The binder, an antibody Fv, covers a patch of a helix-turn-helix domain protein from Acidobacteriaceae. This surface spans a helix, a turn, the start of the next helix and hydrophobic side chains from a later one. Everything said here about structure and binding comes from computed predictions, with nothing measured.

Target sequence: MNLSSVGIPSNTNGQDASVNQSYSLPRDISSRFGRRLRELRQSRNLTQLAMAEQFGIDRSFISDVECGRKSISLPTLEVMALGFKLSLSDILRGI

Starting design: VH: EVQLVESGGGLVQPGGSLRLSCAASGFTSGLYLMHWVRQAPGKGLEWVAAIYPKLGNTYYADSVKGRFTISADTSKNTAYLQMNSLRAEDTAVYYCSRRDSKYNSFVWGQGTLVTVSS VL: DIQMTQSPSSLSASVGDRVTITCRASQDIDNALAWYQQKPGKAPKLLIYSADKLQSGVPSRFSGSRSGTDFTLTISSLQPEDFATYYCQQKDKSPYTFGQGTKVEIK

The two are predicted to dock like this:
């Protein structure tokens, strides 16, 4: 048994990735973040309007982000993380 | 015991400048948006500008863009409205307001009068 | 920008009357609508938030409702202290625009 020969995954590490089938476009990061945002908001018993007023973000923007219709900028993500009292890594965990 | 107090209003000539202040006290710490709303004599309410003091994001009504600048000093719990290139139609009582999460309400100051007249 | 069309611009009523004021948004704003009361020389006072929720300390004769983009403030039995000007404000998207106001006067 060669312990040191634990293989390299190679640089081919899934180079298959980019051209392969998983890119059939069913879902994007905006949709995945939108679901996470809804979960965070609901877990704190906040309506979209209450969150909007508390965080200083338009209610319509929160709705659009939760539904995956709009992406979020890093400055706005930082506002959300601070408002939820989470780090940036925590708010994105598992997306 | 939450309170907002506006100051800095007065008489100024067209084309002049004025800086308003909104001092906050008694609020719990946290994220919030501070608003300026104005009311011309005998007229309705008009939203003017808002700032998110902790991160500095700003928003303006079209009627004041490029002439007014909202800012904040979080160490003093104070927001400011710098008004430049003033016009007669800017004559109004200027209110600041913000949310009070304890009572789920919007708190308003008493207002400060700005008169733009030759 | 979202326009808020408020009607009527004024009305005359007697103590005890039921008063209805309407506000229409130019686009969907969900329930992001507030109603304010303002008396001469005073700052506005919040009555209703989220279209139909009564603010703490506001008498229960005030109520709000929504049907699509149409919003209604109702005073079920007008009292002497209710003679004031009333405003709606949308809170859905900046700029956070107000209706033009409704002045409620003694008949």
């Amino acid at each position: 048994m060669n312990l040191s020969s634990v293989g390299i995954p190679s640089n081919t590490n899934g180079q298959d990735a980019s051209v392969n089938q998983s890119y059939s476009l069913p879902r994007d990061i905006s949709s995945r973040f939108g679901r996470r945002l809804r979960e965070l908001r609901q877990s704190r018993n906040l309506t979209q309007l209450a969150m909007a007023e508390q965080f200083g973000i338009d209610r319509s923007f929160i709705s659009d982000v939760e539904c995956g219709r709009k992406s979020i900028s890093l400055p706005t993500l930082e506002v959300m993380a601070l408002g939820f009292k989470l780090s940036l890594s925590d708010i994105l965990r598992g997306i | 015991e939450v309170q907002l107090v506006e100051s800095g209003g007065g008489l100024v000539q067209p084309g002049g400048s004025l800086r308003l202040s909104c001092a906050a006290s008694g609020f719990t710490s946290g994220l919030y948006l501070m608003h300026w709303v104005r009311q011309a004599p005998g007229k309705g309410l008009e939203w003017v500008a808002a700032i998110y003091p902790k991160l500095g994001n700003t928003y303006y009504a079209d009627s004041v863009k490029g002439r007014f600048t909202i800012s904040a000093d979080t160490s003093k719990n104070t927001a400011y409205l710098q008004m430049n290139s003033l016009r007669a139609e800017d004559t109004a009582v200027y209110y600041c307001s913000r949310r009070d999460s304890k009572y789920n309400s919007f708190v308003w100051g008493q207002g400060t009068l700005v008169t733009v007249s030759s | 920008d979202i326009q808020m069309t408020q009607s009527p611009s004024s009305l005359s009523a007697s103590v005890g009357d039921r008063v209805t004021i309407t506000c229409r948004a130019s686009q969907d704003i969900d329930n992001a609508l507030a109603w304010y009361q303002q008396k001469p020389g005073k700052a506005p006072k919040l009555l209703i938030y989220s279209a139909d929720k009564l603010q703490s300390g506001v008498p229960s004769r005030f109520s709000g409702s929504r049907s699509g983009t149409d919003f209604t403030l109702t005073i079920s039995s007008l009292q002497p202290e209710d003679f004031a000007t009333y405003y709606c404000q949308q809170k859905d998207k900046s700029p956070y625009t107000f209706g033009q106001g409704t002045k409620v006067e003694i008949k």

Binder residues are marked HC (heavy chain) or LC (light chain) and numbered sequentially along each chain, without an antibody numbering scheme. Unmarked residues are the target's. Each step is compared with the current lead, initially the starting design.

## Step 1: CDR-H1

Would the binder be expected to bind better or worse after HC Tyr32Asn?

Result: Neither; predicted binding is similar. The tyrosine only grazes Gln54, and the smaller asparagine only grazes Glu53. The ring apparently has little to lose in this pose, and the starting design remains the current lead.

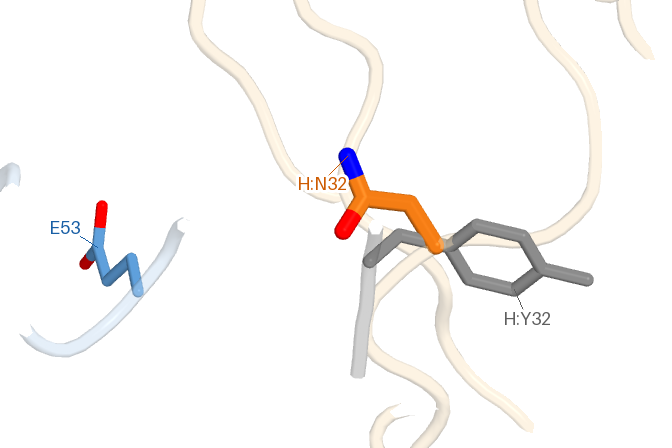
HC Tyr32Asn near Glu53, with the old binder laid onto the new pose, the old side chain gray, the new one orange and the target blue. The close-ups each come from a single predicted structure, whose polar contacts are dashed; some don't hold up in repeat predictions, and the text doesn't count them.

## Step 2: CDR-L3

How does LC Ser94Gly look for binding?

Result: Poor; predicted binding deteriorates. LC Ser94 hydrogen-bonds through its backbone to Asp58 in the target's turn, and the variant cannot be placed reliably. Glycine keeps those backbone atoms, so the cost may come from a floppier loop that holds them less steadily. The serine stays.

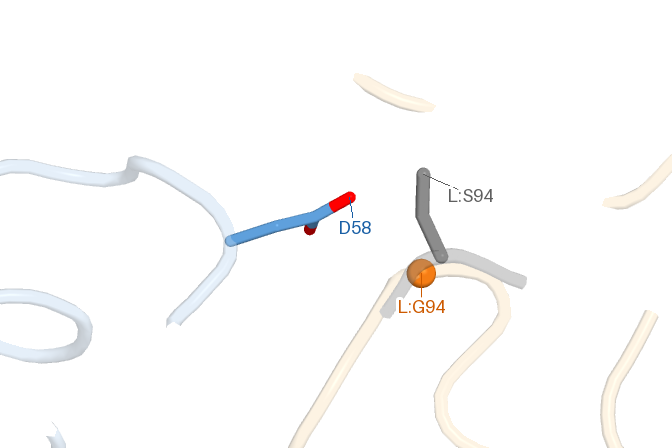
LC Ser94Gly beside Asp58.

## Step 3: CDR-H1 and CDR-H2

Should HC Leu33Phe/Leu55Glu be avoided?

Result: Yes, predicted binding drops. In the current lead, HC Leu33 rests on Gly56 and HC Leu55 on Val79 and Leu82. The variant has no dependable pose. A carboxylate plausibly suits that hydrophobic patch badly, and phenylalanine may crowd the turn, but the effects cannot be separated. Neither mutation is kept.

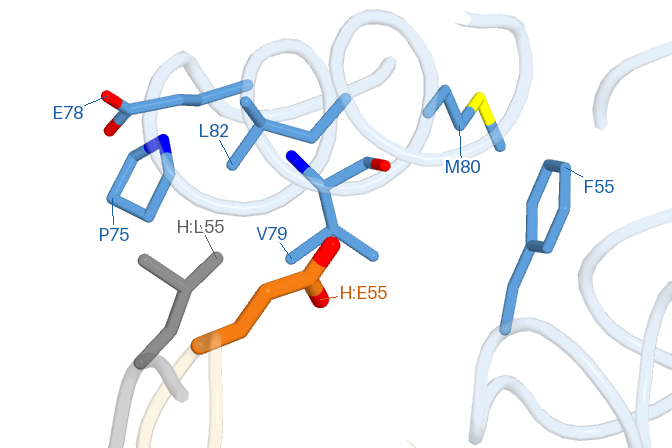
HC Leu55Glu near Phe55, Val79 and Leu82, with the variant laid onto the earlier pose.

## Step 4: CDR-H2, CDR-H3 and CDR-L3

Would modelled binding be better or worse after HC Tyr59Phe/Arg99Thr with LC Lys93Tyr?

Result: Worse, apparently. Beforehand, HC Tyr59 brushes Gly56, HC Arg99 lies against Glu53, and LC Lys93 against Asp58. Removing positive charges beside acidic residues could hurt, but the variant's position is too uncertain to show a cause. All three mutations are dropped.

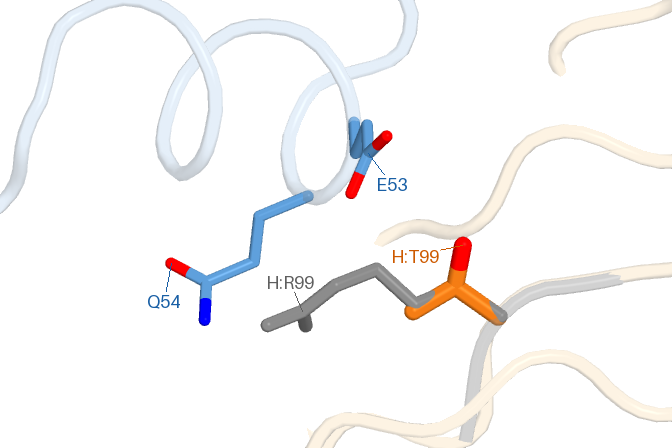
HC Arg99Thr near Glu53 and Gln54, with the variant laid onto the earlier pose.

## Step 5: CDR-H1

How does HC Tyr32Trp look for binding?

Result: Unremarkable, with predicted binding about unchanged. The larger indole settles against Gln54, which tyrosine hardly reaches. Extra contact with this polar side chain seems to be worth little, and the current lead stands.

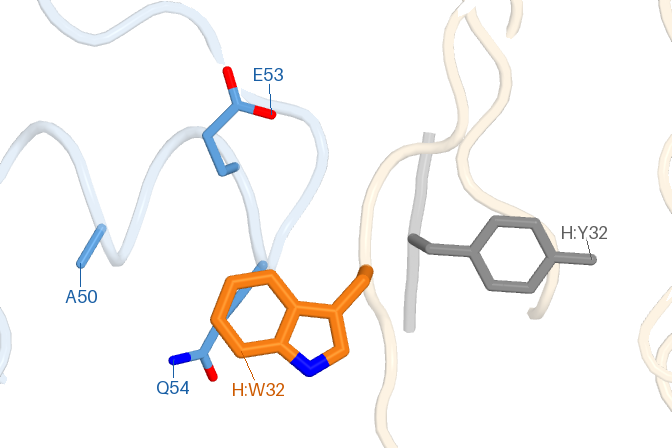
HC Tyr32Trp beside Ala50, Glu53 and Gln54.

## Step 6: CDR-H1 and CDR-L2

Should HC Leu33Pro with LC Ser50Leu be avoided?

Result: Yes, binding is predicted to fall. HC Leu33 sits on Gly56, while LC Ser50 just skims Leu49, and no trustworthy pose emerges once they change. Proline may distort CDR-H1, or leucine may be too bulky for the serine's place. Both are discarded.

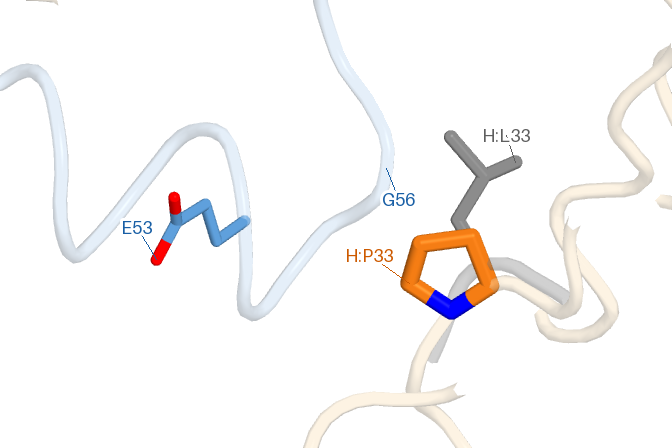
HC Leu33Pro near Glu53 and Gly56, with the variant laid onto the earlier pose.

## Step 7: CDR-H3

Would the binder be expected to bind better or worse after HC Arg99Phe?

Result: Neither; it should be similar. The arginine leans on Glu53 without forming a salt bridge. Phenylalanine scarcely meets that glutamate, and HC Phe106 loses its contact with it too. This suggests that a positive charge is dispensable here. The current lead is unchanged.

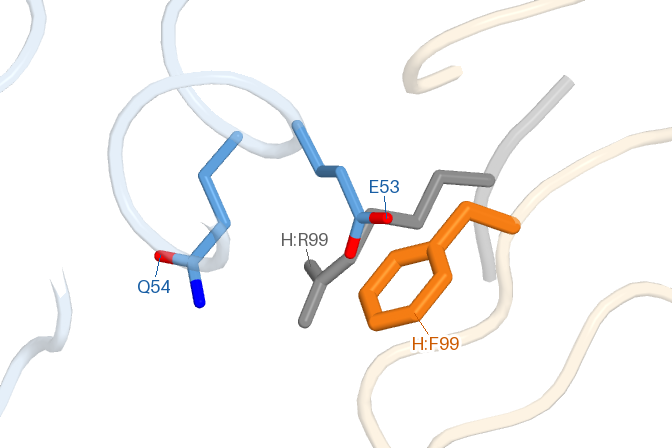
HC Arg99Phe beside Glu53 and Gln54.

## Step 8: CDR-H1 and CDR-H3

How does HC Leu33Arg/Arg99Leu look for binding?

Result: Very promising: predicted binding improves greatly. Where leucine simply rests on Gly56, HC Arg33 also packs on Glu53, forms a salt bridge with it and bonds to it backbone to backbone. It hydrogen-bonds to the backbone of Ala52 and Ile57 as well. HC Leu99 keeps the contact with Glu53 and adds Ala50.

Nearby, LC Tyr96 switches its hydrogen bond from Asp58 to Glu53, LC Lys91 replaces LC Ala32 against Leu49, and HC Lys54 reaches Leu82. Arginine plausibly suits this site because a helix end offers exposed carbonyls, here beside an acidic side chain. The pair shares the credit and is carried forward in the current lead.

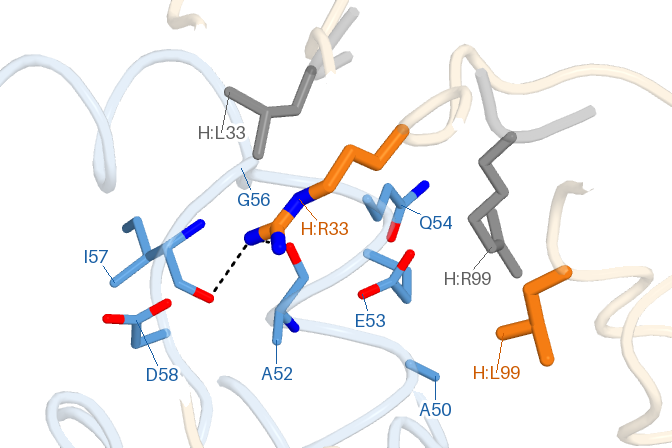
HC Leu33Arg/Arg99Leu among Ala50, Ala52, Glu53, Gly56 and Ile57.

## Step 9: CDR-H2

Should HC Tyr52Asn be avoided?

Result: No, it boosts predicted binding. The tyrosine lies across Gln54, Phe55 and Gly56 and hydrogen-bonds to the Gln54 backbone. Asparagine retains that bond and the Gly56 contact, and adds a bond to the Phe55 backbone, while HC Lys54 slips off Leu82. A compact amide seems to match the exposed backbone better than a ring does. This variant becomes the current lead.

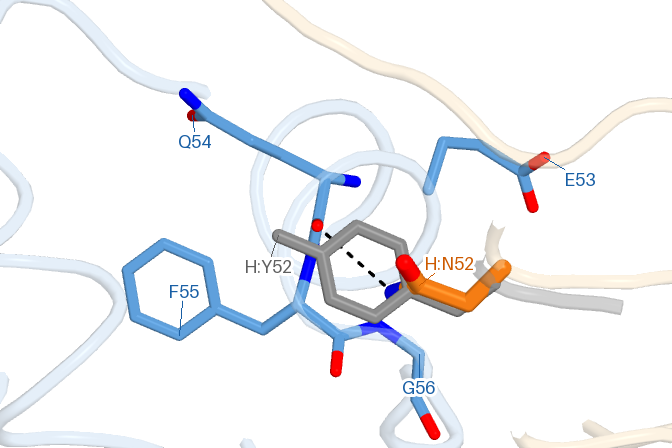
HC Tyr52Asn beside Gln54, Phe55 and Gly56.

## Step 10: CDR-H1 and CDR-L3

Would modelled binding be better or worse after HC Tyr32Lys/Arg33Met with LC Tyr96Val?

Result: Far worse. HC Tyr32 now contacts Glu53 and Gln54, but lysine keeps only Gln54. Methionine gives up the arginine's salt bridge and hydrogen bonds and merely brushes Gly56. Valine loses LC Tyr96's hydrogen bond to Glu53, and HC His35 lets go of that residue too. Stripping Glu53 of its polar partners is the likely cause, and new light-chain contacts with Leu49 and Asp58 do not compensate. Nothing is kept.

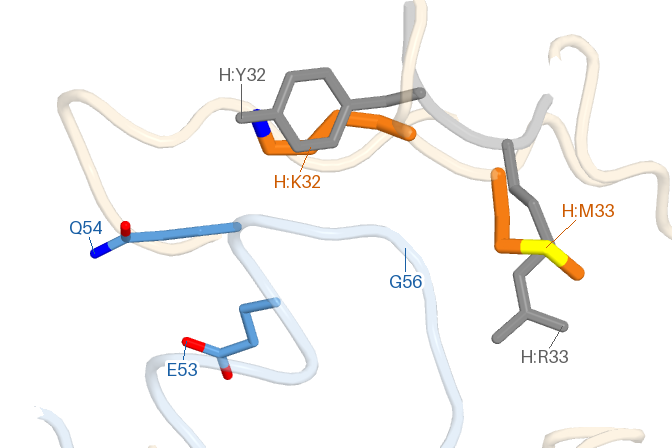
HC Tyr32Lys/Arg33Met near Glu53, Gln54 and Gly56, with the old binder laid onto the new pose.

## Step 11: CDR-H1 and CDR-H2

How does HC Met34Gln/Lys54Gly/Leu55Met look for binding?

Result: Promising: computed binding improves. HC Met55 contacts both Phe55 and Val79, where leucine reaches only Val79, so a long, flexible side chain may fit this hydrophobic patch better. Glycine sheds the lysine's faint contact with Leu82, and HC position 34 makes no lasting target contact either way. HC Tyr32 also gains Ala50, and HC Asn52 bonds to the Glu53 backbone. No single mutation can be credited, and all three join the current lead.

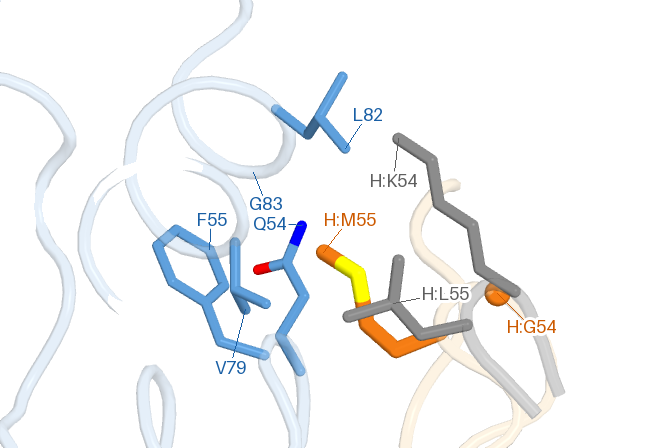
HC Lys54Gly/Leu55Met near Phe55, Val79 and Leu82.

## Step 12: CDR-H1

Should HC Tyr32Glu be avoided?

Result: Not necessarily; it is predicted to be neutral. Glutamate preserves the tyrosine's packing and hydrogen bond with Gln54 but gives up Ala50 and Glu53. As with asparagine and tryptophan earlier, the position appears tolerant. The current lead keeps its tyrosine.

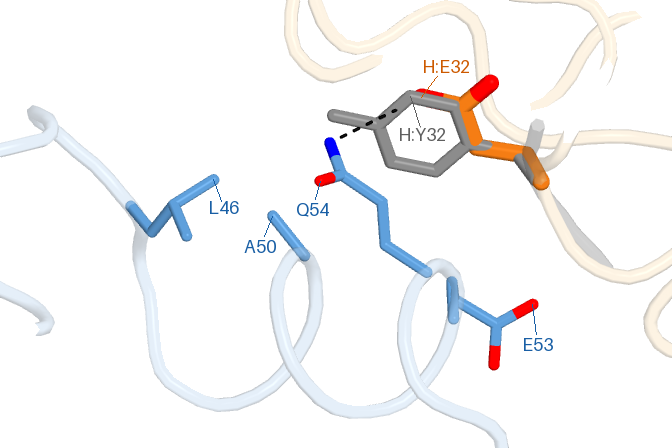
HC Tyr32Glu beside Ala50, Glu53 and Gln54.

## Step 13: CDR-H1, CDR-H3 and CDR-L1

Would the binder be expected to bind better or worse after HC Arg33Lys/Leu99Tyr with LC Asp30Tyr?

Result: Much worse. Lysine retains the charge, the packing and the backbone bond with Glu53, yet loses the salt bridge and the bond to Ala52. LC Tyr30 forfeits the aspartate's salt bridge and hardly reaches Arg59. HC Tyr99 covers Ala50 and Glu53 as leucine does. The broken charge pairs are the likeliest explanation, though their shares are unknown. The current lead stands.

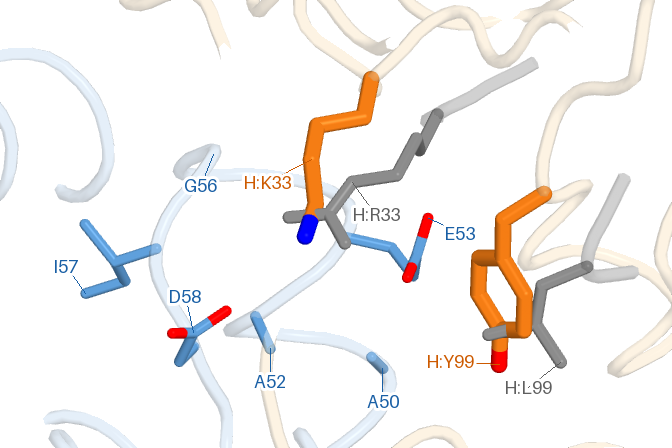
HC Arg33Lys/Leu99Tyr near Ala50, Ala52 and Glu53.

## Step 14: CDR-H1, CDR-H2 and CDR-H3

How does HC Arg33Val/Met55Ile/Leu99Tyr look for binding?

Result: Poor; predicted binding deteriorates. Valine cannot supply the arginine's polar bonds and only skims Glu53, Phe55 and Gly56. Isoleucine holds Val79 but loses Phe55, and HC Tyr99 trades Ala50 for Gln54. The binder shifts, with HC Ser101 meeting Gln54 and LC Ala32 meeting Leu49, which may soften the loss. These mutations are set aside.

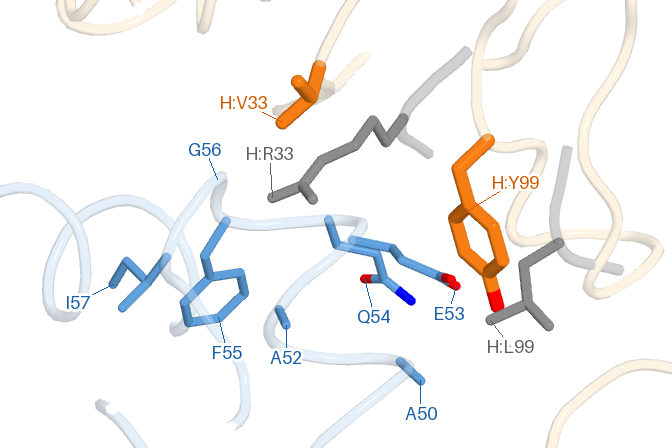
HC Arg33Val/Leu99Tyr near Ala50, Glu53, Gln54, Phe55 and Gly56.

## Step 15: CDR-H1

Should HC Arg33Leu be avoided?

Result: Yes, predicted binding drops sharply. Restoring the original leucine exchanges the bonds to Ala52 and Glu53 for simple packing on Gly56. HC Tyr32 loses its hydrogen bond to Gln54, and LC Tyr96 bonds to Asp58 again. Because this mutation comes alone, it isolates the arginine's importance in the current lead, and the arginine stays.

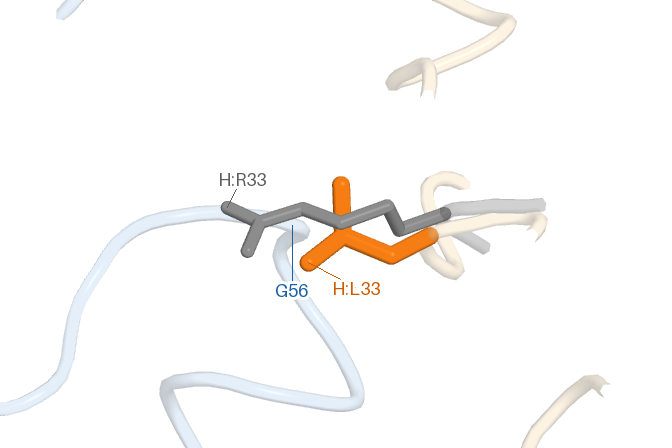
HC Arg33Leu beside Gly56, with the old binder laid onto the new pose.

## Step 16: CDR-H3 and CDR-L1

Would modelled binding be better or worse after HC Leu99Val with LC Ile29Val?

Result: Far worse. The shorter HC Val99 still meets Glu53 but loses Ala50, while LC position 29 grazes Arg59 before and after. HC Arg33 loses its bond to Ala52, and HC Tyr32 its Glu53 contact and Gln54 hydrogen bond. Leucine may help brace these neighbors, although an effect of LC Val29 cannot be excluded. Neither mutation is kept.

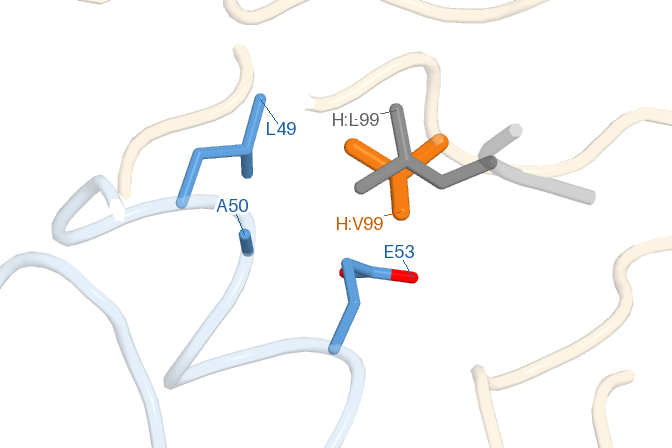
HC Leu99Val near Leu49, Ala50 and Glu53.

## What this target wants

The best design is the one from step 11, carrying HC Leu33Arg/Met34Gln/Tyr52Asn/Lys54Gly/Leu55Met/Arg99Leu and the original LC. Its interface is modelled with confidence, and it is predicted to bind far better than the starting design.

Final design: VH: EVQLVESGGGLVQPGGSLRLSCAASGFTSGLYRQHWVRQAPGKGLEWVAAINPGMGNTYYADSVKGRFTISADTSKNTAYLQMNSLRAEDTAVYYCSRLDSKYNSFVWGQGTLVTVSS VL: DIQMTQSPSSLSASVGDRVTITCRASQDIDNALAWYQQKPGKAPKLLIYSADKLQSGVPSRFSGSRSGTDFTLTISSLQPEDFATYYCQQKDKSPYTFGQGTKVEIK

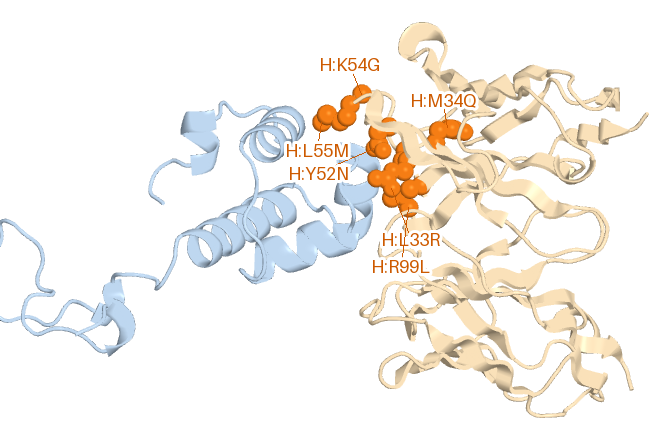
The whole final complex, with the target pale blue, the binder pale orange and side chains that differ from the start as orange spheres.

Above all, the predictions favor surrounding Glu53 with polar partners: arginine at HC 33, joined by HC His35 and LC Tyr96. Along the backbone from Glu53 to Gly56, they favor a compact amide at HC 52, with HC Asn57 and HC Tyr59 also supplying hydrogen bonds. The best design has hydrophobic side chains on either side, HC Leu99 against Ala50 and HC Met55 against Phe55 and Val79, though neither is tested alone. LC Asp30 and LC Asp92 pair with Arg59, and LC Ser94 holds Asp58. HC 32 accepts varied side chains.

The predictions argue most clearly against giving up HC Arg33 or putting glycine at LC 94. On the weaker evidence of combined mutations, they also discourage an acid at HC 55, a short side chain at HC 99, and removing LC Asp30 or LC Tyr96.